# Side-chain swaps in a nanobody against a phage XkdN-like protein

The target is the phage XkdN-like protein from Clostridium.

Target sequence: MNKMSLEDFIKKGLEKSEGIRKEADIEIEGYGPITFIRPTEDNILEYLDAQANAIKMNKNEEIIGTDYKLLANASKEFIYFSCPFLQNPELHKAWGIKDPLDAPVKAFGVENLAGIAKKIKEAFGDGKKTKEKLKN

Starting nanobody, numbered sequentially: QVKLEESGGGLVQAGRSLRLSCAASEHLFNFKLLGWFRQAPGKERESVAVIYPDNDRTSYADSVKGRFTISRDNAKKTLYLQMNSLKPEDTAVYYCAAYKSAYRNGYSWGQGTQVTVSS

Structure prediction before any mutation:
């Protein structure tokens, strides 16, 4: 029985890192497939924190609602930094966008941001190395 | 609380150059986007140039592309806007902006610096 060597552990870690999905084409209702890039680990963690913090609880730890403004703003940010199309100044000019971070709302509407952010997170979920069918 | 302090504005003749500076109170890598915005009298504030600190990618409003250059010095925590071939329509208050988190309304803003371009 051979123990894992440090050299083999390093090699396996590099192979795992190279196999991580870097881009995904995600079907977005009204547009068709749009290319997204893998969010940074910090952007994923901030999005997860925002989801958790959007849950409103009373003093008895009972869920009493959702902070939809927080969730929408975090979703907007998460989408923007994962979507090259939304960051493109030609799109900003064509749509009359004065603040780049308004592009996700302009493209998708505020009500759809959380759903799209969820699709992006799922497309790049832990352990994903192959394409996965995605819904809007 | 992020603090941003602009400098370098002033009155300048058309065709000349100015360089704006923005000193930040923290490391520039703490921000997802840094940029220069401007607001002319009676108009909405609009982005002029942005830089993404993680990969140094830049983008520019069409009206300034080829004339303005955004850059930064990480050691000095300073963002720059080099403005060449200035035109009267570039007259505006210029603001430094840093985007960190949606939790805090996204952007932190400097106080603004006036740029006036005379013909």
């Amino acid at each position: 029985m051979n123990k894992m060597s440090l050299e083999d552990f390093i090699k396996k870690g590099l192979e795992k890192s190279e196999g991580i999905r870097k881009e995904a084409d995600i079907e977005i209702e009204g547009y068709g497939p749009i290319t997204f890039i893998r969010p940074t680990e910090d952007n994923i963690l901030e999005y997860l924190d925002a989801q958790a913090n959007a849950i409103k609880m009373n003093k008895n730890e009972e869920i009493i609602g959702t902070d939809y403004k927080l969730l929408a703003n975090a979703s907007k940010e998460f989408i923007y930094f994962s979507c090259p199309f939304l960051q493109n100044p030609e799109l900003h000019k064509a749509w009359g966008i004065k603040d780049p971070l308004d592009a996700p709302v302009k493209a998708f509407g505020v009500e759809n941001l959380a759903g799209i952010a969820k699709k992006i997170k799922e497309a790049f979920g832990d352990g994903k190395k192959t394409k996965e069918k995605l819904k809007n | 609380q992020v603090k941003l302090e602009e400098s370098g504005g002033g009155l300048v003749q058309a065709g000349r150059s100015l360089r704006l500076s923005c000193a930040a109170s923290e490391h520039l890598f703490n921000f997802k986007l840094l940029g220069w915005f401007r607001q002319a009298p009676g108009k909405e504030r609009e982005s002029v140039a942005v830089i993404y600190p993680d990969n140094d990618r830049t983008s520019y409003a069409d009206s300034v592309k080829g004339r303005f250059t955004i850059s930064r010095d990480n050691a000095k925590k300073t963002l720059y806007l080099q403005m060449n071939s200035l035109k009267p329509e570039d007259t505006a208050v210029y603001y430094c902006a840093a985007y960190k988190s949606a939790y805090r309304n996204g952007y932190s803003w400097g106080q603004g610096t006036q740029v006036t371009v005379s013909s």

All structures and binding outcomes here are computed, and none has been measured.

## CDR2, CDR3 and neighbouring positions

Trial 1 combines p.Leu34Ile in CDR1 with p.Tyr52Thr in CDR2, and the predicted outcome is a large loss of binding. Binder Tyr52 hydrogen-bonds to target Tyr80 and rests against Tyr80 and Phe81, whereas the shorter threonine only grazes Phe81. Binder Glu46 also loses its salt bridge to target Lys98. Neither residue at position 34 makes lasting contact.

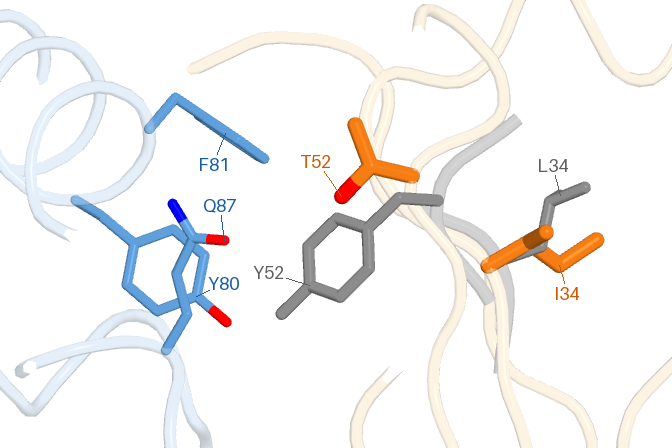
Swaps p.Tyr52Thr and p.Leu34Ile (old side chains gray, new orange) with target Tyr80, Phe81 and Gln87 (blue). In every panel, a dashed line is a polar contact in that particular model; the text follows the consensus of the predictions, so the two can differ.

If the binder undergoes p.Leu33Gln in CDR1 and p.Tyr103Asn in CDR3 (trial 2), the complex is expected to form far less readily. Gln33 gains a hydrogen bond to target Tyr80, but Asn103 gives up the tyrosine's contact with target Leu70. The binder shifts, and its Glu46 and Ser47 release target Lys98.

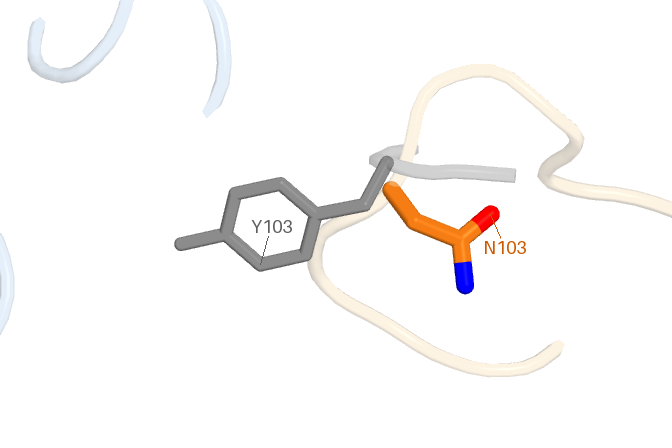
Swap p.Tyr103Asn, with the old binder laid onto the new pose.

Computationally, the binder carrying p.Pro53Val and p.Tyr103Arg (trial 3) binds better than the starting design. Arg103 retains contact with target Leu70, reaches Ala50, hydrogen-bonds to Asn53 and pairs its charge with Asp49. This probably explains the gain, since CDR2 position 53 has no stable contact, although neither swap is tested alone. Both are carried forward.

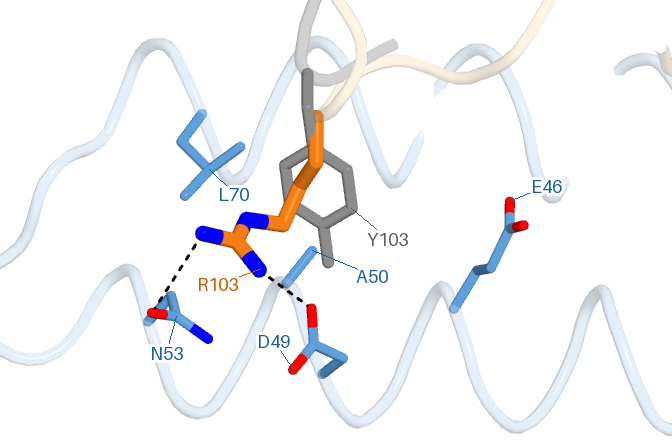
Swap p.Tyr103Arg with target Asp49, Ala50, Asn53 and Leu70.

With p.Tyr52Ala, p.Asp54Gly, p.Arg57Phe and p.Tyr107Val (trial 4), the binder is predicted to bind far more loosely than the best design so far. The swaps remove side chains that hydrogen-bond to target Tyr80, Gln87 and Asp99. The variant cannot be placed reliably, so its own contacts are unknown.

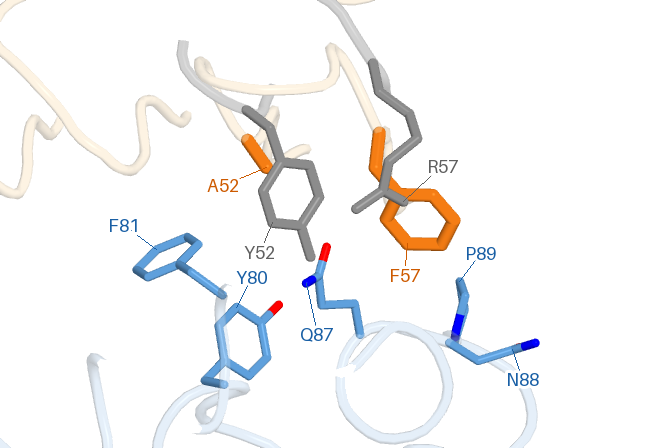
Swaps p.Tyr52Ala and p.Arg57Phe with target Tyr80, Phe81 and Gln87.

Modelled binding after the CDR3 swaps p.Lys100Arg, p.Ser101Asn and p.Ala102Leu (trial 5) is sharply reduced. Binder Ala102 sits against Asn73 and Ala74 on a target helix, and leucine loses the Ala74 contact. Binder Arg103 also loses its hydrogen bond to target Asn53, suggesting that added bulk unsettles the loop.

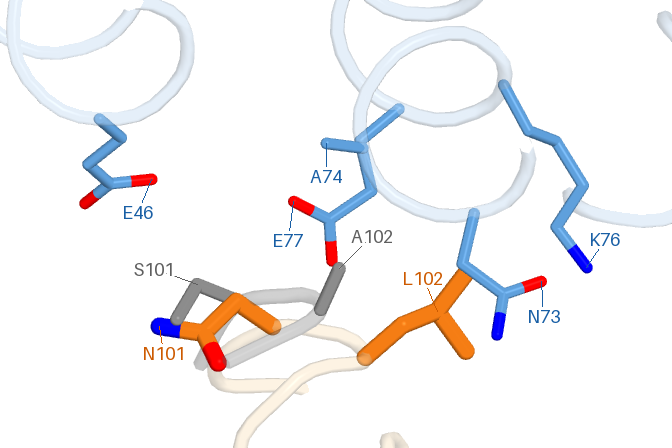
Swaps p.Ala102Leu and p.Ser101Asn with target Asn73, Ala74 and Glu77.

When p.Tyr52Asp, p.Arg104Tyr and p.Tyr107Trp are introduced (trial 6), predicted binding is about the same. Asp52 loses nearly all the tyrosine's contacts, while Trp107 keeps the hydrogen bond to target Asp99 and leans on Leu101. New contacts from binder Leu33, Ser47 and Ser59 may help compensate. The swaps are not retained.

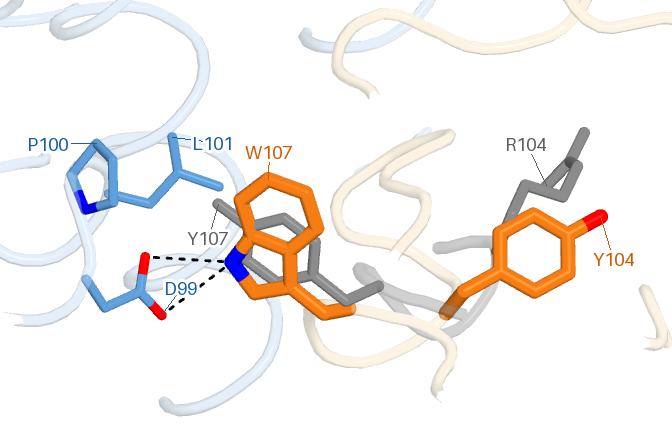
Swaps p.Tyr107Trp and p.Arg104Tyr with target Asp99, Pro100 and Leu101.

## Around target Glu77 and Phe81

The predicted outcome of p.Phe29Leu with p.Tyr52Asn (trial 7) is a large loss of binding. No dependable binding mode emerges. The ring that lay against target Tyr80, Phe81 and Gln87 is gone, but binder Phe29, which has no persistent target contact, might also matter by supporting CDR1.

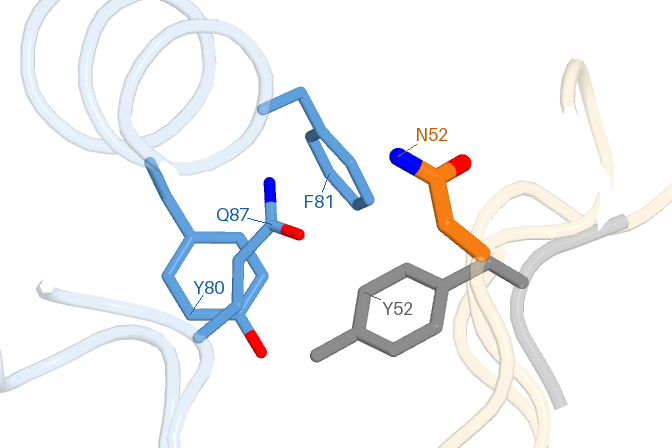
Swap p.Tyr52Asn with target Tyr80, Phe81 and Gln87.

If the binder takes p.Leu33Trp and p.Ala102His (trial 8), the complex is expected to form much less readily. Trp33 still meets target Phe81, and His102 adds a hydrogen bond to target Glu77. However, binder Lys32, Phe37 and Glu46 lose packing against target Glu77, Asp99 and Lys98, respectively. The larger side chains may disturb the wider fit.

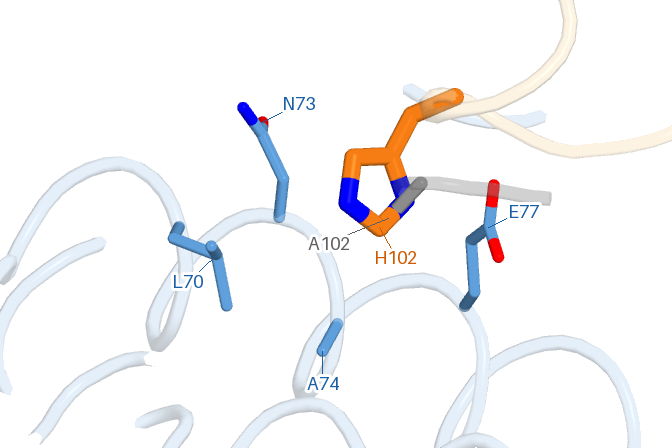
Swap p.Ala102His with target Asn73, Ala74 and Glu77.

Computationally, the binder carrying p.Tyr52Arg, p.Tyr99Trp and p.Arg103Lys (trial 9) compares very unfavorably with the best design so far. Arg52 loses target Tyr80, and Trp99 in CDR3 loses target Phe81. Lys103 preserves the salt bridge to target Asp49 but none of arginine's packing, which suggests that charge alone is insufficient there.

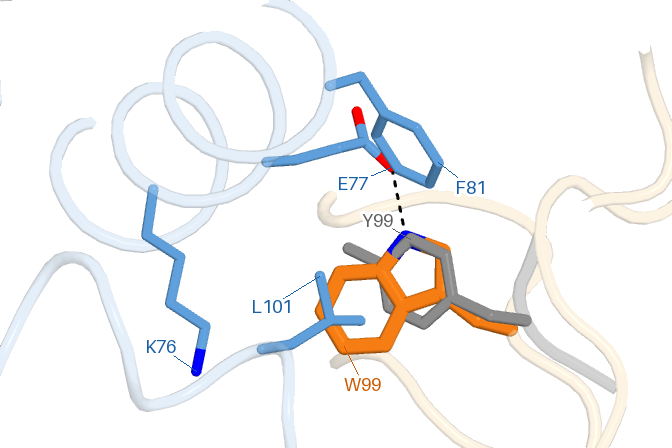
Swap p.Tyr99Trp with target Glu77, Phe81 and Leu101.

With p.Tyr52His, p.Tyr99Asn, p.Ser101Asn and p.Arg103Ser (trial 10), the binder is predicted to hold the target far more loosely. His52 and Asn99 keep the hydrogen bonds to target Tyr80 and Glu77, yet both leave Phe81. The short Ser103 abandons the patch from target Asp49 to Leu70. Retained hydrogen bonds apparently cannot offset these losses.

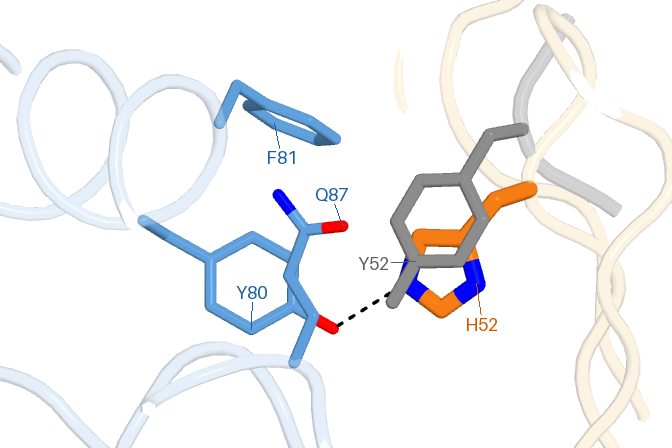
Swap p.Tyr52His with target Tyr80, Phe81 and Gln87.

Modelled binding after p.Tyr52Lys, p.Ser59Trp and p.Tyr99Arg (trial 11) is greatly reduced. Flexible cations replace two rings that touch target Phe81, and a bulky ring replaces a serine near target Pro89. The variant's placement is too uncertain to identify a cause.

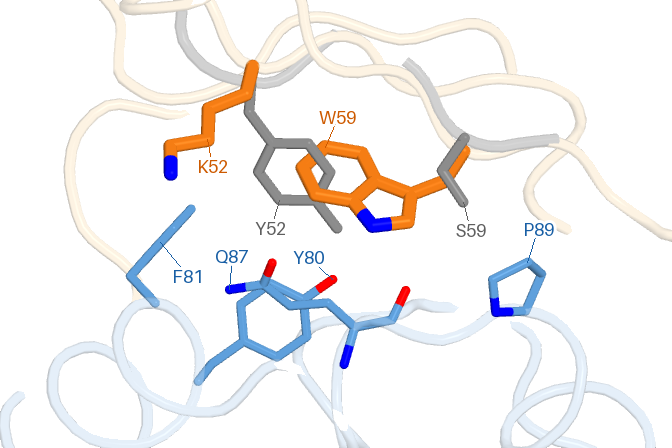
Swaps p.Tyr52Lys and p.Ser59Trp, laid onto the earlier design's pose, with target Tyr80, Phe81, Gln87 and Pro89.

When p.Leu33Tyr and p.Tyr99Trp are introduced (trial 12), the predicted complex is much weaker. Tyr33 touches target Phe81 as leucine does. Trp99 again keeps target Glu77 and Leu101 but misses Phe81, suggesting that tyrosine's shape suits this site better, although no trial isolates that swap.

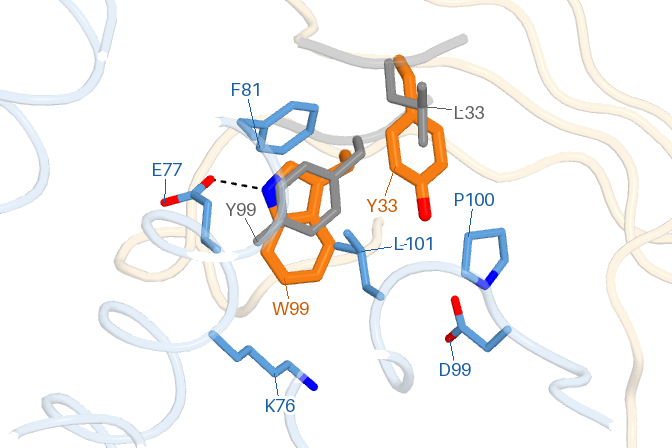
Swaps p.Tyr99Trp and p.Leu33Tyr with target Glu77, Phe81 and Leu101.

## The target's Gln87 and Leu70 patches

The predicted outcome of the CDR2 swaps p.Val50Asp, p.Tyr52Asn and p.Asn55Ile (trial 13) is a gain in binding. Asn52 gives up target Tyr80, keeps Phe81 and hydrogen-bonds to Gln87. Asp50 only brushes target Pro100, Ile55 makes no lasting contact, and binder Leu33 now reaches target Leu101. The same Asn52 appears in trial 7, so its companions seem decisive. All three swaps are carried forward.

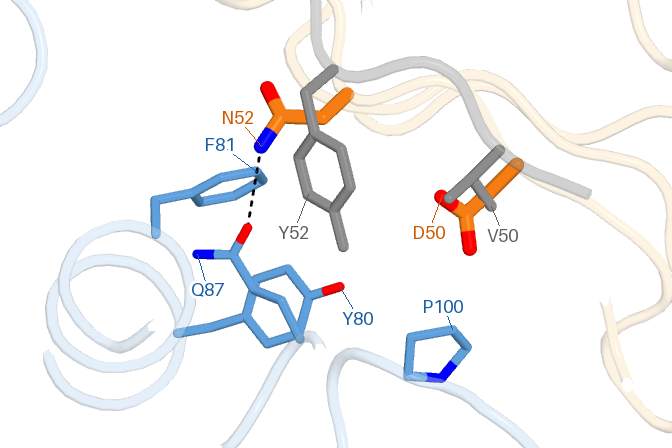
Swaps p.Tyr52Asn and p.Val50Asp with target Tyr80, Phe81, Gln87 and Pro100.

If the binder undergoes p.Arg57Lys, p.Lys100Arg, p.Arg103Leu and p.Arg104Tyr (trial 14), the complex is expected to form more readily. Leu103 sheds arginine's polar bonds but stays against target Asn53 and Leu70, a natural partner for a nonpolar side chain. Binder Lys32 gains a salt bridge to target Glu46, Lys57 loses target Gln87, and positions 100 and 104 remain unengaged. The contacts only partly explain the gain. All four swaps are kept.

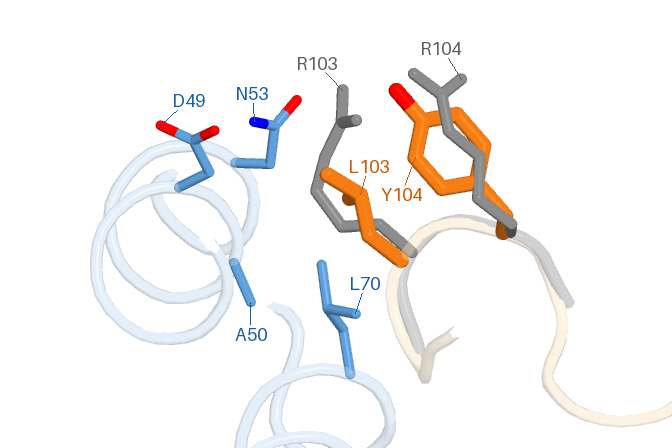
Swaps p.Arg103Leu and p.Arg104Tyr with target Asp49, Ala50, Asn53 and Leu70.

Computationally, the binder carrying p.Ala102Ile and p.Tyr107Asn (trial 15) binds far worse than the best design so far. Ile102 preserves alanine's contacts, but neighbouring Leu103 loses target Asn53. Asn107 still hydrogen-bonds to target Asp99, without the ring's packing against Asp99 and Leu101. Either change could be responsible.

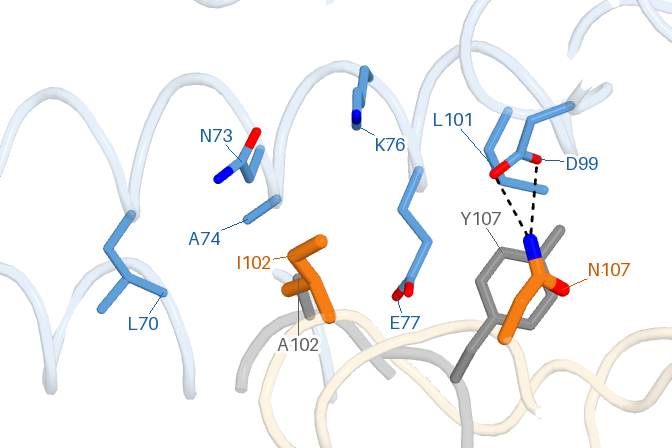
Swaps p.Ala102Ile and p.Tyr107Asn with target Asn73, Ala74, Asp99 and Leu101.

With p.Leu33Val, p.Asn52Leu, p.Ser59Arg and p.Leu103Trp (trial 16), the binder is predicted to bind much more loosely. The replaced residues contact target Phe81, Gln87, Pro89, Asn53 and Leu70. Leu52 cannot form a side-chain hydrogen bond and Trp103 may be too bulky, but there is no trustworthy model of the complex to check either idea.

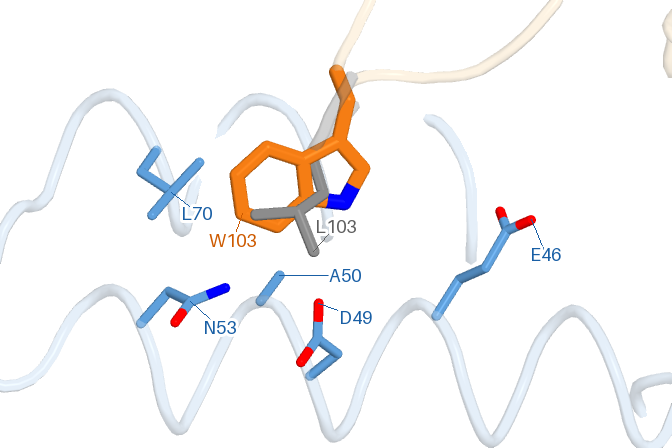
Swap p.Leu103Trp with target Asp49, Ala50, Asn53 and Leu70.

## The whole interface

The best design overall comes from trial 14 and is predicted to bind far better than the start, with a confidently modelled interface. It carries p.Val50Asp, p.Tyr52Asn, p.Pro53Val, p.Asn55Ile, p.Arg57Lys, p.Lys100Arg, p.Tyr103Leu and p.Arg104Tyr.

Final sequence: QVKLEESGGGLVQAGRSLRLSCAASEHLFNFKLLGWFRQAPGKERESVADINVDIDKTSYADSVKGRFTISRDNAKKTLYLQMNSLKPEDTAVYYCAAYRSALYNGYSWGQGTQVTVSS

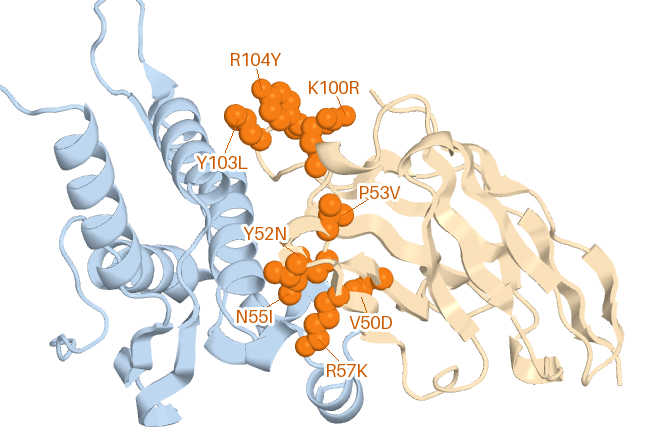
The final complex, with the target pale blue, the binder pale orange and side chains that differ from the start as orange spheres.

The predictions favor a binder that surrounds target Phe81 with Lys32, Leu33, Tyr99 and, depending on accompanying swaps, tyrosine or asparagine at position 52. In CDR3 they favor Tyr99 hydrogen-bonded to target Glu77, a small Ala102 against the helix, leucine or arginine at 103 reaching target Asn53 and Leu70, and an aromatic hydrogen-bond donor at 107 beside target Asp99. The framework contributes too: binder Phe37 meets target Asp99, binder Glu46 and Ser47 hold target Lys98, and binder Asp62 pairs with target Lys93.

Because the swaps come in groups, these preferences are inferences. The predictions argue against enlarging binder Ala102, replacing binder Leu33 or Tyr99, and keeping a CDR3 hydrogen bond or salt bridge while surrendering the packing around it.